Antibody Fv variants against a HEPN AbiU2-like protein

The target is a HEPN AbiU2-like domain-containing protein from Ignavibacteriota.

Target sequence: MNLSENKLGINNLFKKFKENLLSYLYLLKSEFQEVNVLINELKNYEPFKLDVREATPTHNALNIAVVISYARNFKRSYGFNNIEEINTQLRKDFTDEENKLHKRIITERDKEFAHSDASANDIQIYYREFFSHSRKTVRQLLEKNELLMLQKMVSKIRTEIDNQIKYINN

Starting Fv, with each chain numbered sequentially: VH: EVQLVQSGAEVKKPGSSVKVSCKASGGSFSDSDISWVRQAPGQGLEWMGVIIPILGTANYAQKFQGRVTITADESTSTAYMELSSLRSEDTAVYYCARWRDGSQLVESWGQGTLVTVSS VL: NFMLTQPHSVSESPGKTVTISCTRSSGSILTHGAQWYQQRPGSAPTTVIYEIVNRPSGVPDRFSGSIDSSSNSASLTISGLKTEDEADYYCQSSNTFTRTYVFGGGTKLTVL

Predicted starting complex, target first:
């Protein structure tokens, strides 16, 4: 094997990695911009009720949208092997309280995902169990102070995404 | 051809601080990351931290977090490393190293600054 | 938060070939890259390999770098060993995302 050919192959892999990382960071930038919009919509929603059974369908839908749009960015593995390293870096400036809220939101997303993954072998049973779980499961709606905290968390994430992009493009 | 010239050797007492300078010539300072690397007598190289002018940030090795401050003055093309609460095990040669913009190449190393910590 | 492991010492005769390994404990060494530095006693280090395989200007082509992805390791190979190659050799890698760096413990090369 020619040393020049090995060198060219390795240098091409470095270039490809940078391109893939940059594409992923721009995807995340767009995703967290959307999360921020949803947080603002939920934060300003009236009437604001903490009990899921008393909250309007719109309030419940906005809360689910915030949780899912935030959490899905930490379970992605599409085409990029270093997702865990990046996800850790994005949260580097989280306080202990922010990390607790993060973990709670990820757990709520996992509950929603696990519920929707119920067996498809009996569609009627799956449909009934999904509705029963969704309607009888007491979801904790995000409180106003938690929405403010989440907005700070998203701001920290967006700042680090921008720093990563700026450093690659330097 | 960028040259890095460091300040002279220092003798310090335990509990004090030291500030080592690293002046760059022959290139733009604002596009270059400057790392600080130390080497105790008979020991290996130990990365301490980096200043990243394009981001306006500094990153530190966990071992030195809280004791080291790395700064840069772009008007004089000079980076600084300040290490506080000195102990005898901080006796080392301290190097600055300049990374080429957009690569993993260290283009140049400073000549080294011996810092001796003794009572 | 990773370590780089190098052998403590290697030796070989003039004219022969030596290979020094550097194993990264976590995260892909290909993704994060690797550098090799030569340090003679009393001198600052100098770069002999960067980005796994590249030589800076002025470094002889008998110095080469390679990677083994299965063991997550990089290697420095010096062919046609000369007595002047007797030095300490350090590998270095980074965390691309945190923009932090780690050096290996160093390898003393003796040319007998």
């Amino acid at each position: 094997m020619n040393l020049s050919e090995n060198k060219l192959g390795i240098n091409n892999l470095f270039k490809k990695f940078k391109e893939n990382l940059l594409s992923y960071l721009y995807l995340l930038k767009s995703e967290f911009q959307e999360v921020n919009v949803l947080i603002n919509e939920l934060k300003n929603y009236e009437p604001f009720k903490l009990d899921v059974r008393e909250a309007t369908p719109t309030h419940n839908a906005l809360n689910i949208a915030v949780v899912i749009s935030y959490a899905r960015n930490f379970k992605r593995s599409y085409g990029f092997n270093n997702i865990e390293e990046i996800n850790t870096q994005l949260r580097k400036d989280f306080t202990d309280e922010e990390n607790k809220l993060h973990k709670r939101i990820i757990t709520e997303r996992d509950k929603e995902f696990a519920h929707s993954d119920a067996s498809a072998n009996d569609i009627q049973i799956y449909y009934r169990e999904f509705f029963s779980h969704s309607r009888k499961t007491v979801r904790q709606l995000l409180e106003k102070n938690e929405l403010l905290m989440l907005q700070k968390m998203v701001s920290k994430i967006r700042t680090e995404i921008d720093n990563q992009i700026k450093y690659i493009n330097n | 051809e960028v040259q890095l010239v460091q300040s002279g050797a220092e003798v310090k007492k335990p509990g004090s601080s030291v500030k080592v300078s690293c002046k760059a010539s022959g290139g733009s300072f604002s596009d270059s990351d400057i790392s600080w690397v130390r080497q105790a007598p008979g020991q290996g190289l130990e990365w301490m931290g980096v200043i990243i002018p394009i981001l306006g940030t500094a990153n530190y090795a966990q071992k030195f977090q809280g004791r080291v401050t790395i700064t840069a003055d772009e008007s004089t093309s000079t980076a600084y490393m300040e290490l506080s609460s000195l102990r005898s095990e901080d006796t080392a040669v301290y190097y600055c190293a300049r990374w080429r913009d957009g690569s993993q190449l260290v283009e140049s190393w400073g000549q080294g600054t011996l810092v001796t910590v003794s009572s | 938060n990773f370590m780089l492991t190098q052998p403590h010492s290697v030796s070989e005769s003039p004219g022969k070939t030596v290979t020094i390994s550097c194993t990264r404990s976590s995260g892909s060494i290909l993704t994060h890259g690797a550098q090799w530095y030569q340090q003679r006693p009393g001198s600052a280090p100098t770069t002999v390999i960067y980005e796994i395989v590249n030589r800076p200007s002025g470094v002889p082509d008998r110095f080469s770098g390679s990677i083994d992805s299965s063991s997550n390791s990089a290697s420095l190979t010096i062919s046609g060993l000369k007595t002047e190659d007797e030095a300490d050799y350090y590998c270095q890698s980074s965390n691309t995302f945190t923009r932090t760096y780690v050096f290996g413990g160093g390898t003393k090369l003796t040319v007998l």

All structures and binding effects here come from predicting each complex and evaluating its interface by computer, so none is measured.

1. The first design puts light H32D/I52V/V53N into the starting Fv, which serves as the parent, and predicted affinity falls sharply. In the parent, light H32 in CDR-L1 hydrogen-bonds to target E85. In CDR-L2, I52 lies against target I10 and F14, and V53 against target K7 and I10. The variant cannot be placed reliably, so its contacts are unknown. An aspartate would probably repel target E85, while the other swaps trim nonpolar surface, but their effects cannot be separated.

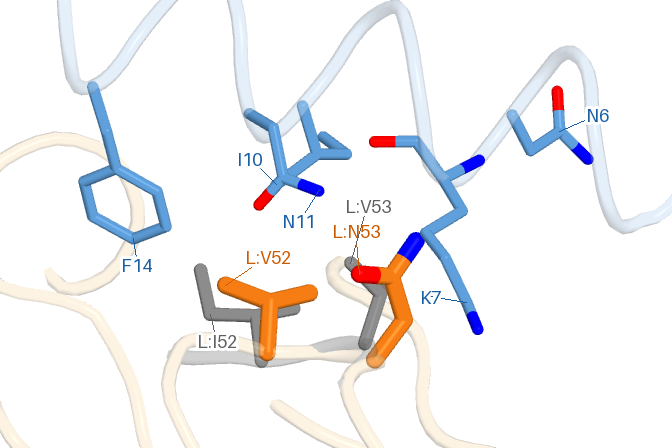
Light V53N and I52V laid onto the parent's pose near target K7, I10 and F14, with old side chains gray, new ones orange and target residues blue. These views use one predicted model apiece and draw its polar contacts as dashes; some don't hold up in repeat predictions, and the text doesn't count them.

2. Heavy D33L, in CDR-H1, is predicted to impair binding. The aspartate hydrogen-bonds to target Y167, whereas leucine, similar in size but with no polar side-chain atoms, only grazes it. Heavy I54 also loses its backbone hydrogen bond to target K166 and its packing against K166 and N170. This suggests that the aspartate helps seat the neighboring loop as well. The parent stays.

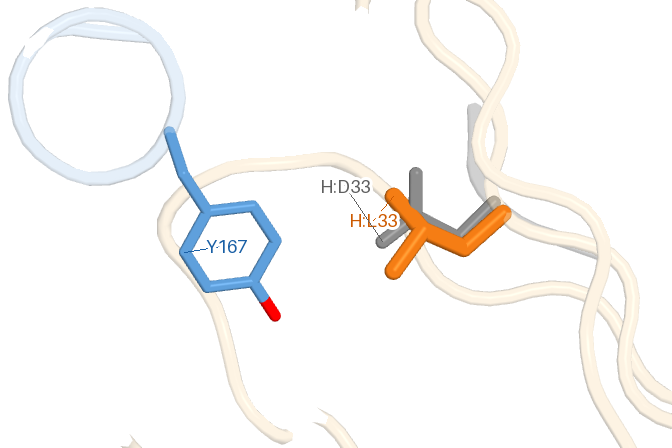
Heavy D33L beside target Y167.

3. With light N54Y/F97Y/T98R, the design ranks far worse than the parent. Light N54 in CDR-L2 originally hydrogen-bonds to target N11, and T98 in CDR-L3 rests on target Q89. Light F97 nestles among target F17, L21, F80, N82, E85, I86 and Q89, with backbone hydrogen bonds to Q89 and Q164. No dependable complex emerges after the swaps. Burying a tyrosine hydroxyl in that largely nonpolar pocket could be costly, though either of the other enlarged side chains could also be responsible.

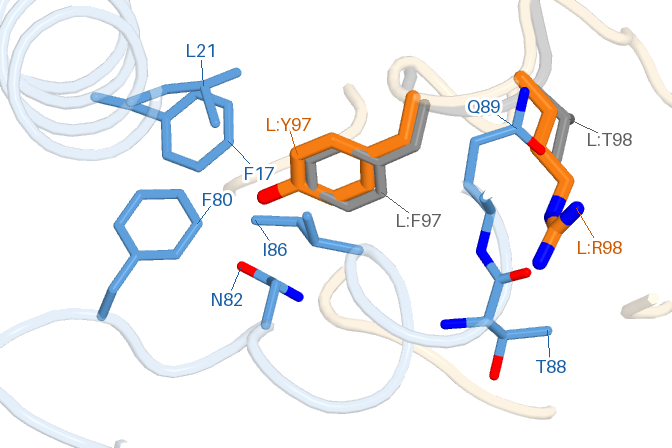
Light F97Y and T98R laid onto the parent's pose, with target residues including F17, L21, I86 and Q89.

4. Heavy I54T/L55N changes adjacent residues in CDR-H2 and is predicted to be strongly deleterious. The parent's I54 and L55 together cover target N163, K166, Y167 and N170, while the variant's binding position is uncertain. Aliphatic side chains can lie along a tyrosine ring or the hydrocarbon stem of a lysine, so this polar-looking patch may still offer too little to threonine and asparagine. Neither swap is kept.

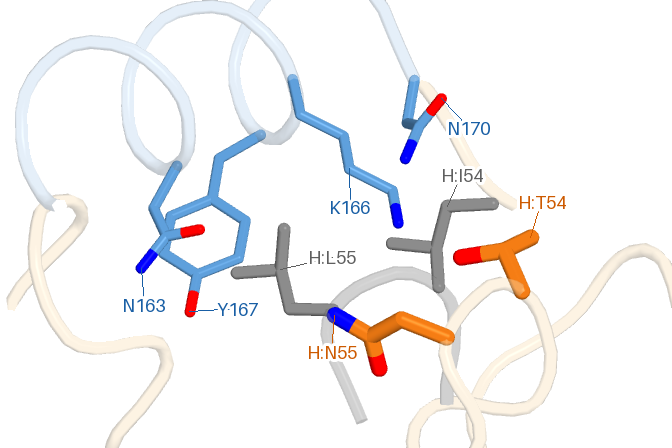
Heavy I54T/L55N with target N163, K166, Y167 and N170.

5. Heavy D101T is a single swap in CDR-H3, and predicted affinity rises. Where the aspartate only skims target N170, threonine sits against both Y167 and N170 and makes a backbone hydrogen bond to N170. Next door, heavy G102 gains a backbone hydrogen bond to target Y167, although light F97 loses its bond to target Q89. Trading a strongly hydrated carboxylate for a neutral, methyl-bearing side chain plausibly lets the loop settle against the end of the target helix. This design becomes the parent.

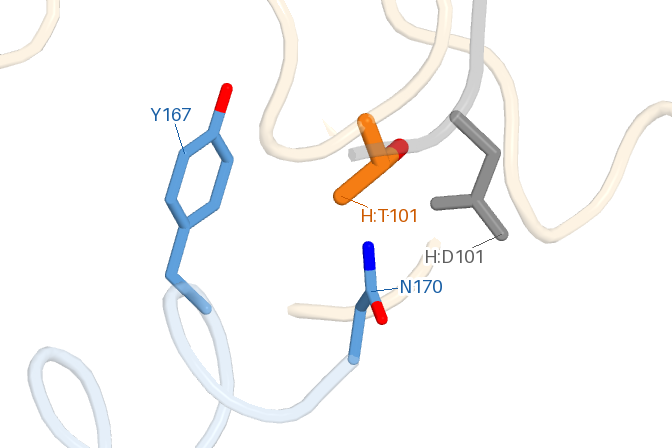
Heavy D101T with target Y167 and N170.

6. The design carrying heavy L55R is predicted to bind much more weakly. Leucine at this CDR-H2 position spans target N163, K166 and Y167, but arginine retains only Y167. Hydrogen bonds also disappear from heavy D33 and G102 to target Y167, and from heavy T101 to target N170. A long, positive side chain near target K166 may dislodge the surrounding heavy loops, which would explain how far the damage spreads. Leucine stays.

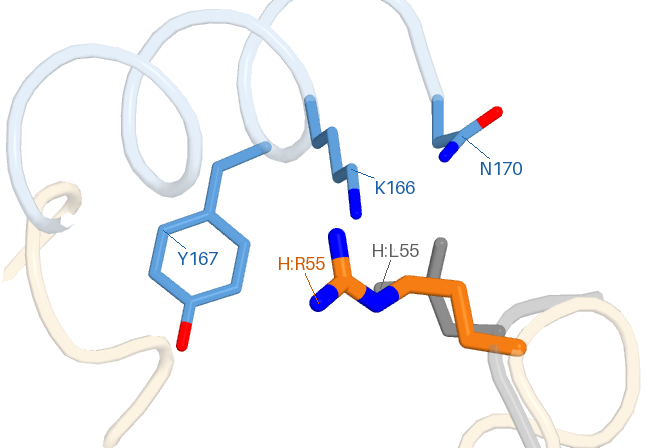
Heavy L55R near target K166, Y167 and N170, with the parent laid onto the new pose.

7. Light E51F/I52L, in CDR-L2, ranks far worse and is dropped. In the parent, both residues lean on target F14, and light I52 also reaches target I10. The variant yields no trustworthy pose to compare. Phenylalanine might seem a natural partner for target F14, but its bulk, the lost charge or leucine's different branching could each spoil the fit. Extra hydrophobicity alone is evidently not enough here.

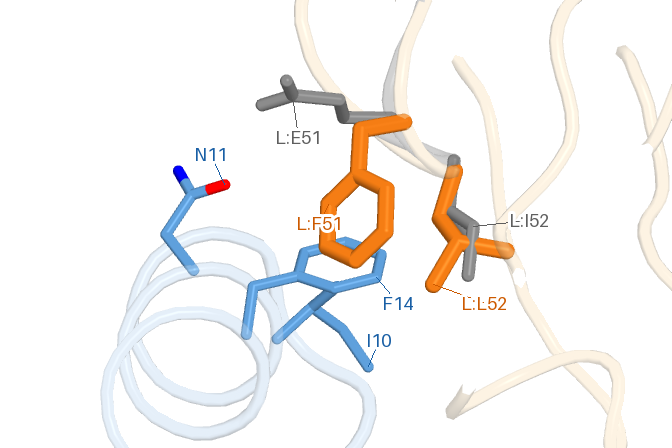
Light E51F/I52L laid onto the parent's pose beside target I10, N11 and F14.

8. Combining heavy T101S with light N95H/T98S is predicted to be neutral. Without threonine's methyl group, heavy S101 only brushes target Y167 and N170, and light S98 likewise loosens against target Q89. Light H95 gives up the asparagine's marginal contact with target E85. Elsewhere, heavy D33 gains packing against target Y167 and light F97 loses target F17. These changes may be minor or may offset one another, and the parent is retained.

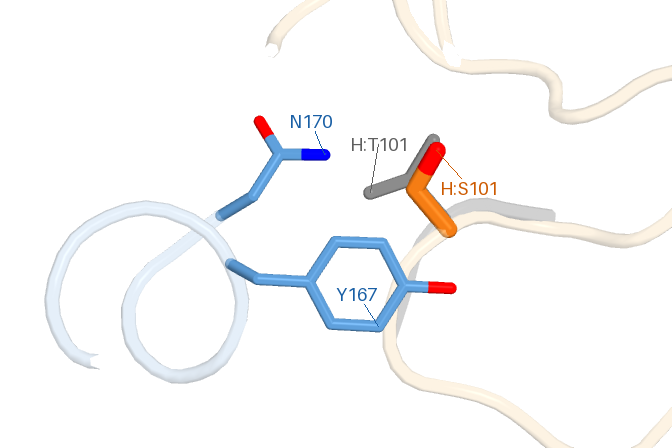
Heavy T101S next to target Y167 and N170.

9. Light T31L, in CDR-L1, leaves predicted affinity about where it was. Leucine preserves the threonine's contact with target F17 and extends to target N82. There appears to be room for a larger side chain, but the added contact brings no clear benefit, so the swap is not carried forward.

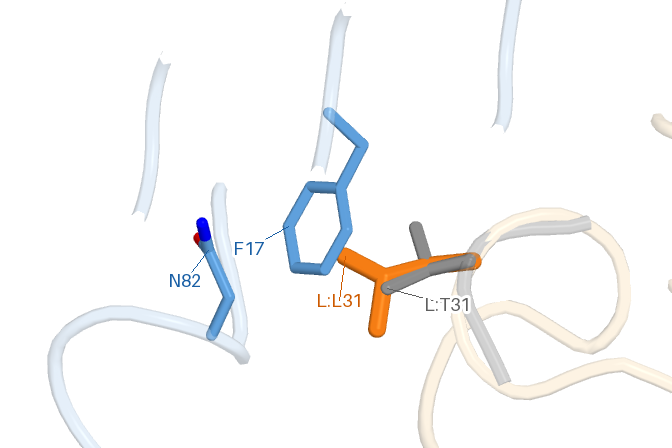
Light T31L with target F17 and N82.

10. Heavy D31K/W99R, spanning CDR-H1 and CDR-H3, is predicted to improve binding. Neither original residue has a persistent target contact. Afterward, heavy K31 just reaches target N170 and heavy R99 still has no steady partner, so the contacts do not explain the gain. A more positive charge or altered loop support might contribute, but neither swap is tested alone. Both pass into the new parent.

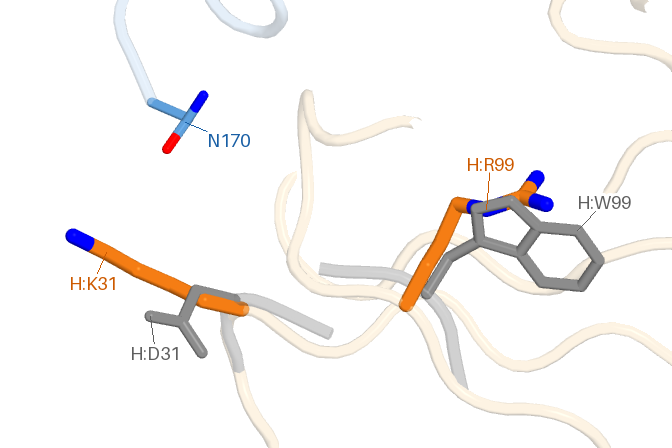
Heavy D31K/W99R with target N170.

11. Light L30I/T96I/T98S gives a design predicted to bind more tightly. In CDR-L1, the parent's L30 contacts target I10, whereas the isoleucine meets target F14. In CDR-L3, T96 has no stable partner, but I96 lies against target F17. Light S98 mostly withdraws from target Q89, while light F97 picks up target Q89 and releases F17. Better nonpolar coverage of the target's phenylalanines is a reasonable explanation, though the credit belongs to the set. All three swaps join the parent.

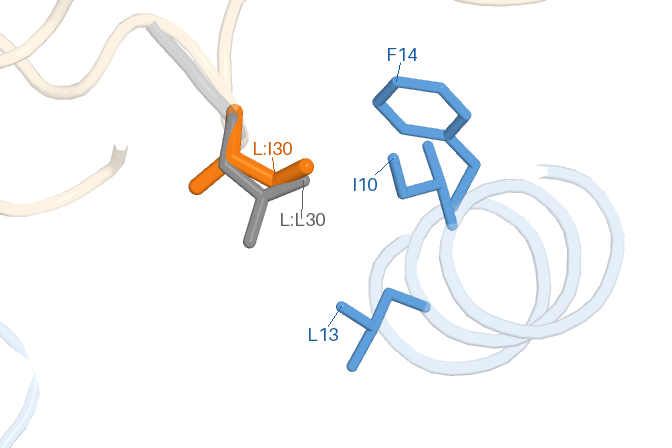
Light L30I with target I10, L13 and F14.

12. Heavy T57R, in CDR-H2, ranks about level with the parent. Threonine makes no lasting contact, while arginine forms a salt bridge with target E160. However, it also approaches the positive target K92, and light R99 loses its own bridge to target E160, gaining a hydrogen bond to target Q164. The new bridge seems merely to replace an existing one, and the swap is left out.

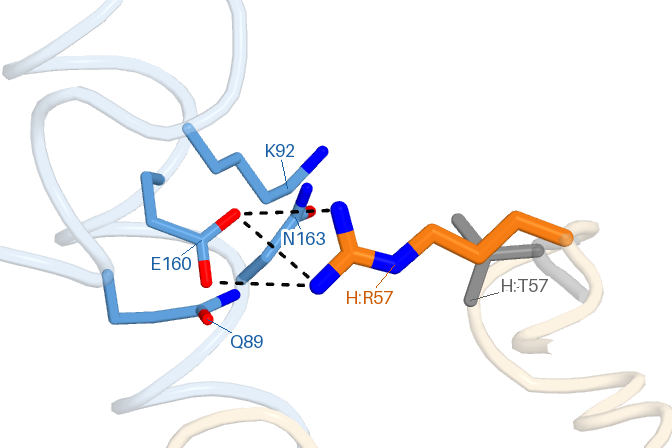
Heavy T57R among target Q89, K92, E160 and N163.

13. For heavy I52T, also in CDR-H2, predicted affinity is essentially unchanged. Both side chains rest against target Y167. Threonine shares isoleucine's beta-branched shape, which may be enough to maintain this contact despite its smaller size and added hydroxyl. The parent keeps isoleucine.

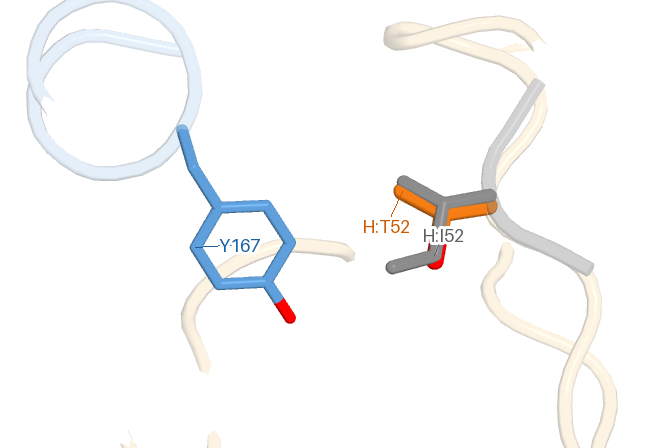
Heavy I52T beside target Y167.

14. Heavy R100K/G102A, in CDR-H3, is predicted to be neutral. Neither arginine nor lysine at heavy 100 consistently engages the target. Alanine keeps the glycine's backbone hydrogen bond to target Y167 and adds packing against that residue. The methyl group seems to fit without offering a clear advantage in this pairing, so the parent stands.

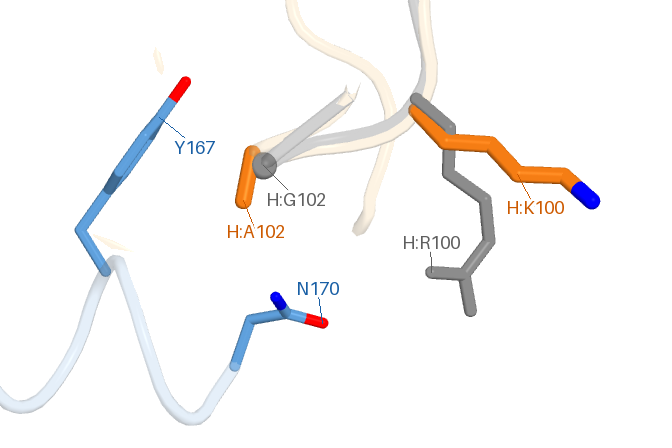
Heavy R100K/G102A with target Y167 and N170.

15. Light G27F/V53L/F97H alters all three light CDRs, and predicted affinity falls steeply. In the parent, light G27 is at the fringe of target E85 and light V53 contacts target K7 and I10. Light F97 fills the pocket lined by target L21, N82, E85, I86 and Q89. The variant's placement is too uncertain to assign contacts. The smaller, more polar histidine may fill that pocket poorly, but added bulk at light 27 or 53 could also interfere. The swaps are discarded.

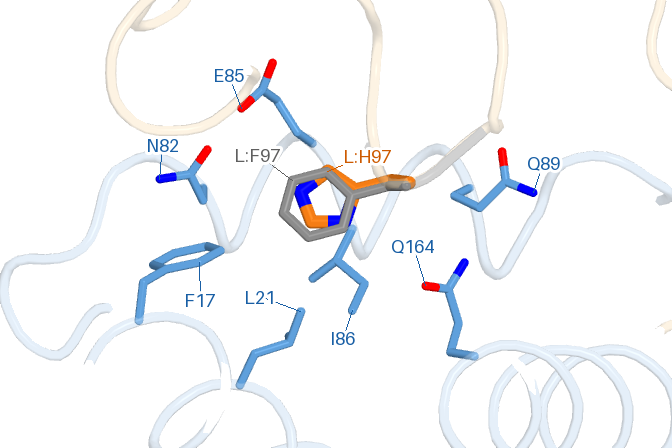
Light F97H laid onto the parent's pose, with target residues including L21, N82, E85, I86 and Q89.

The best design overall is design 11, which carries heavy D31K/W99R/D101T and light L30I/T96I/T98S. It ranks far better than the starting Fv, and its interface is predicted with confidence.

Its sequence: VH: EVQLVQSGAEVKKPGSSVKVSCKASGGSFSKSDISWVRQAPGQGLEWMGVIIPILGTANYAQKFQGRVTITADESTSTAYMELSSLRSEDTAVYYCARRRTGSQLVESWGQGTLVTVSS VL: NFMLTQPHSVSESPGKTVTISCTRSSGSIITHGAQWYQQRPGSAPTTVIYEIVNRPSGVPDRFSGSIDSSSNSASLTISGLKTEDEADYYCQSSNIFSRTYVFGGGTKLTVL

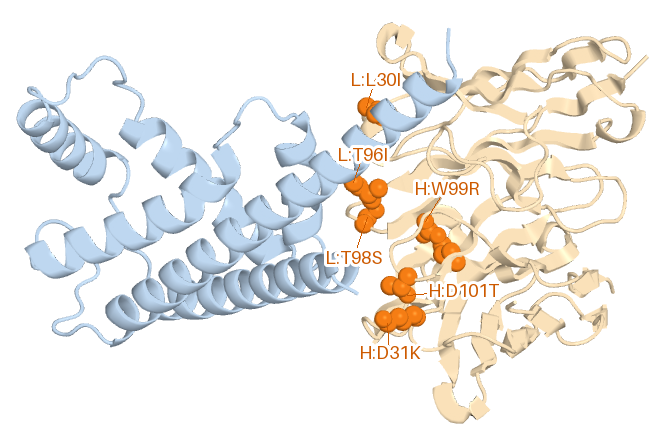
The whole final complex, with the target pale blue, the binder pale orange and side chains that differ from the start as orange spheres.

The predictions favor a heavy chain that closes around target Y167 and its neighbors N163, K166 and N170. That means a hydrogen-bonding aspartate at heavy 33, aliphatic residues at heavy 54 and 55, and a small neutral residue such as threonine at heavy 101, with the CDR-H3 backbone close enough to hydrogen-bond. Heavy 52 accepts isoleucine or threonine. Heavy K31 and R99 are favored as a pair, for unclear reasons.

On the light chain, the favored arrangement has F97 in the pocket by target L21 and I86, with branched nonpolar residues at light 30, 52, 53 and 96 covering target I10, F14 and F17. Light E51 also rests on target F14. Around this patch, light H32, N54 and R99 pair with target E85, N11 and E160, respectively.

The predictions argue against leucine at heavy 33, arginine at heavy 55, and making heavy 54 and 55 polar together. Every design that alters light F97 or light 51 to 54 also ranks far worse, although those swaps always come in combinations. Extra contacts at light 31 or heavy 57 bring no clear predicted gain, so check whether a new interaction adds to the interface or just takes over another residue's partner.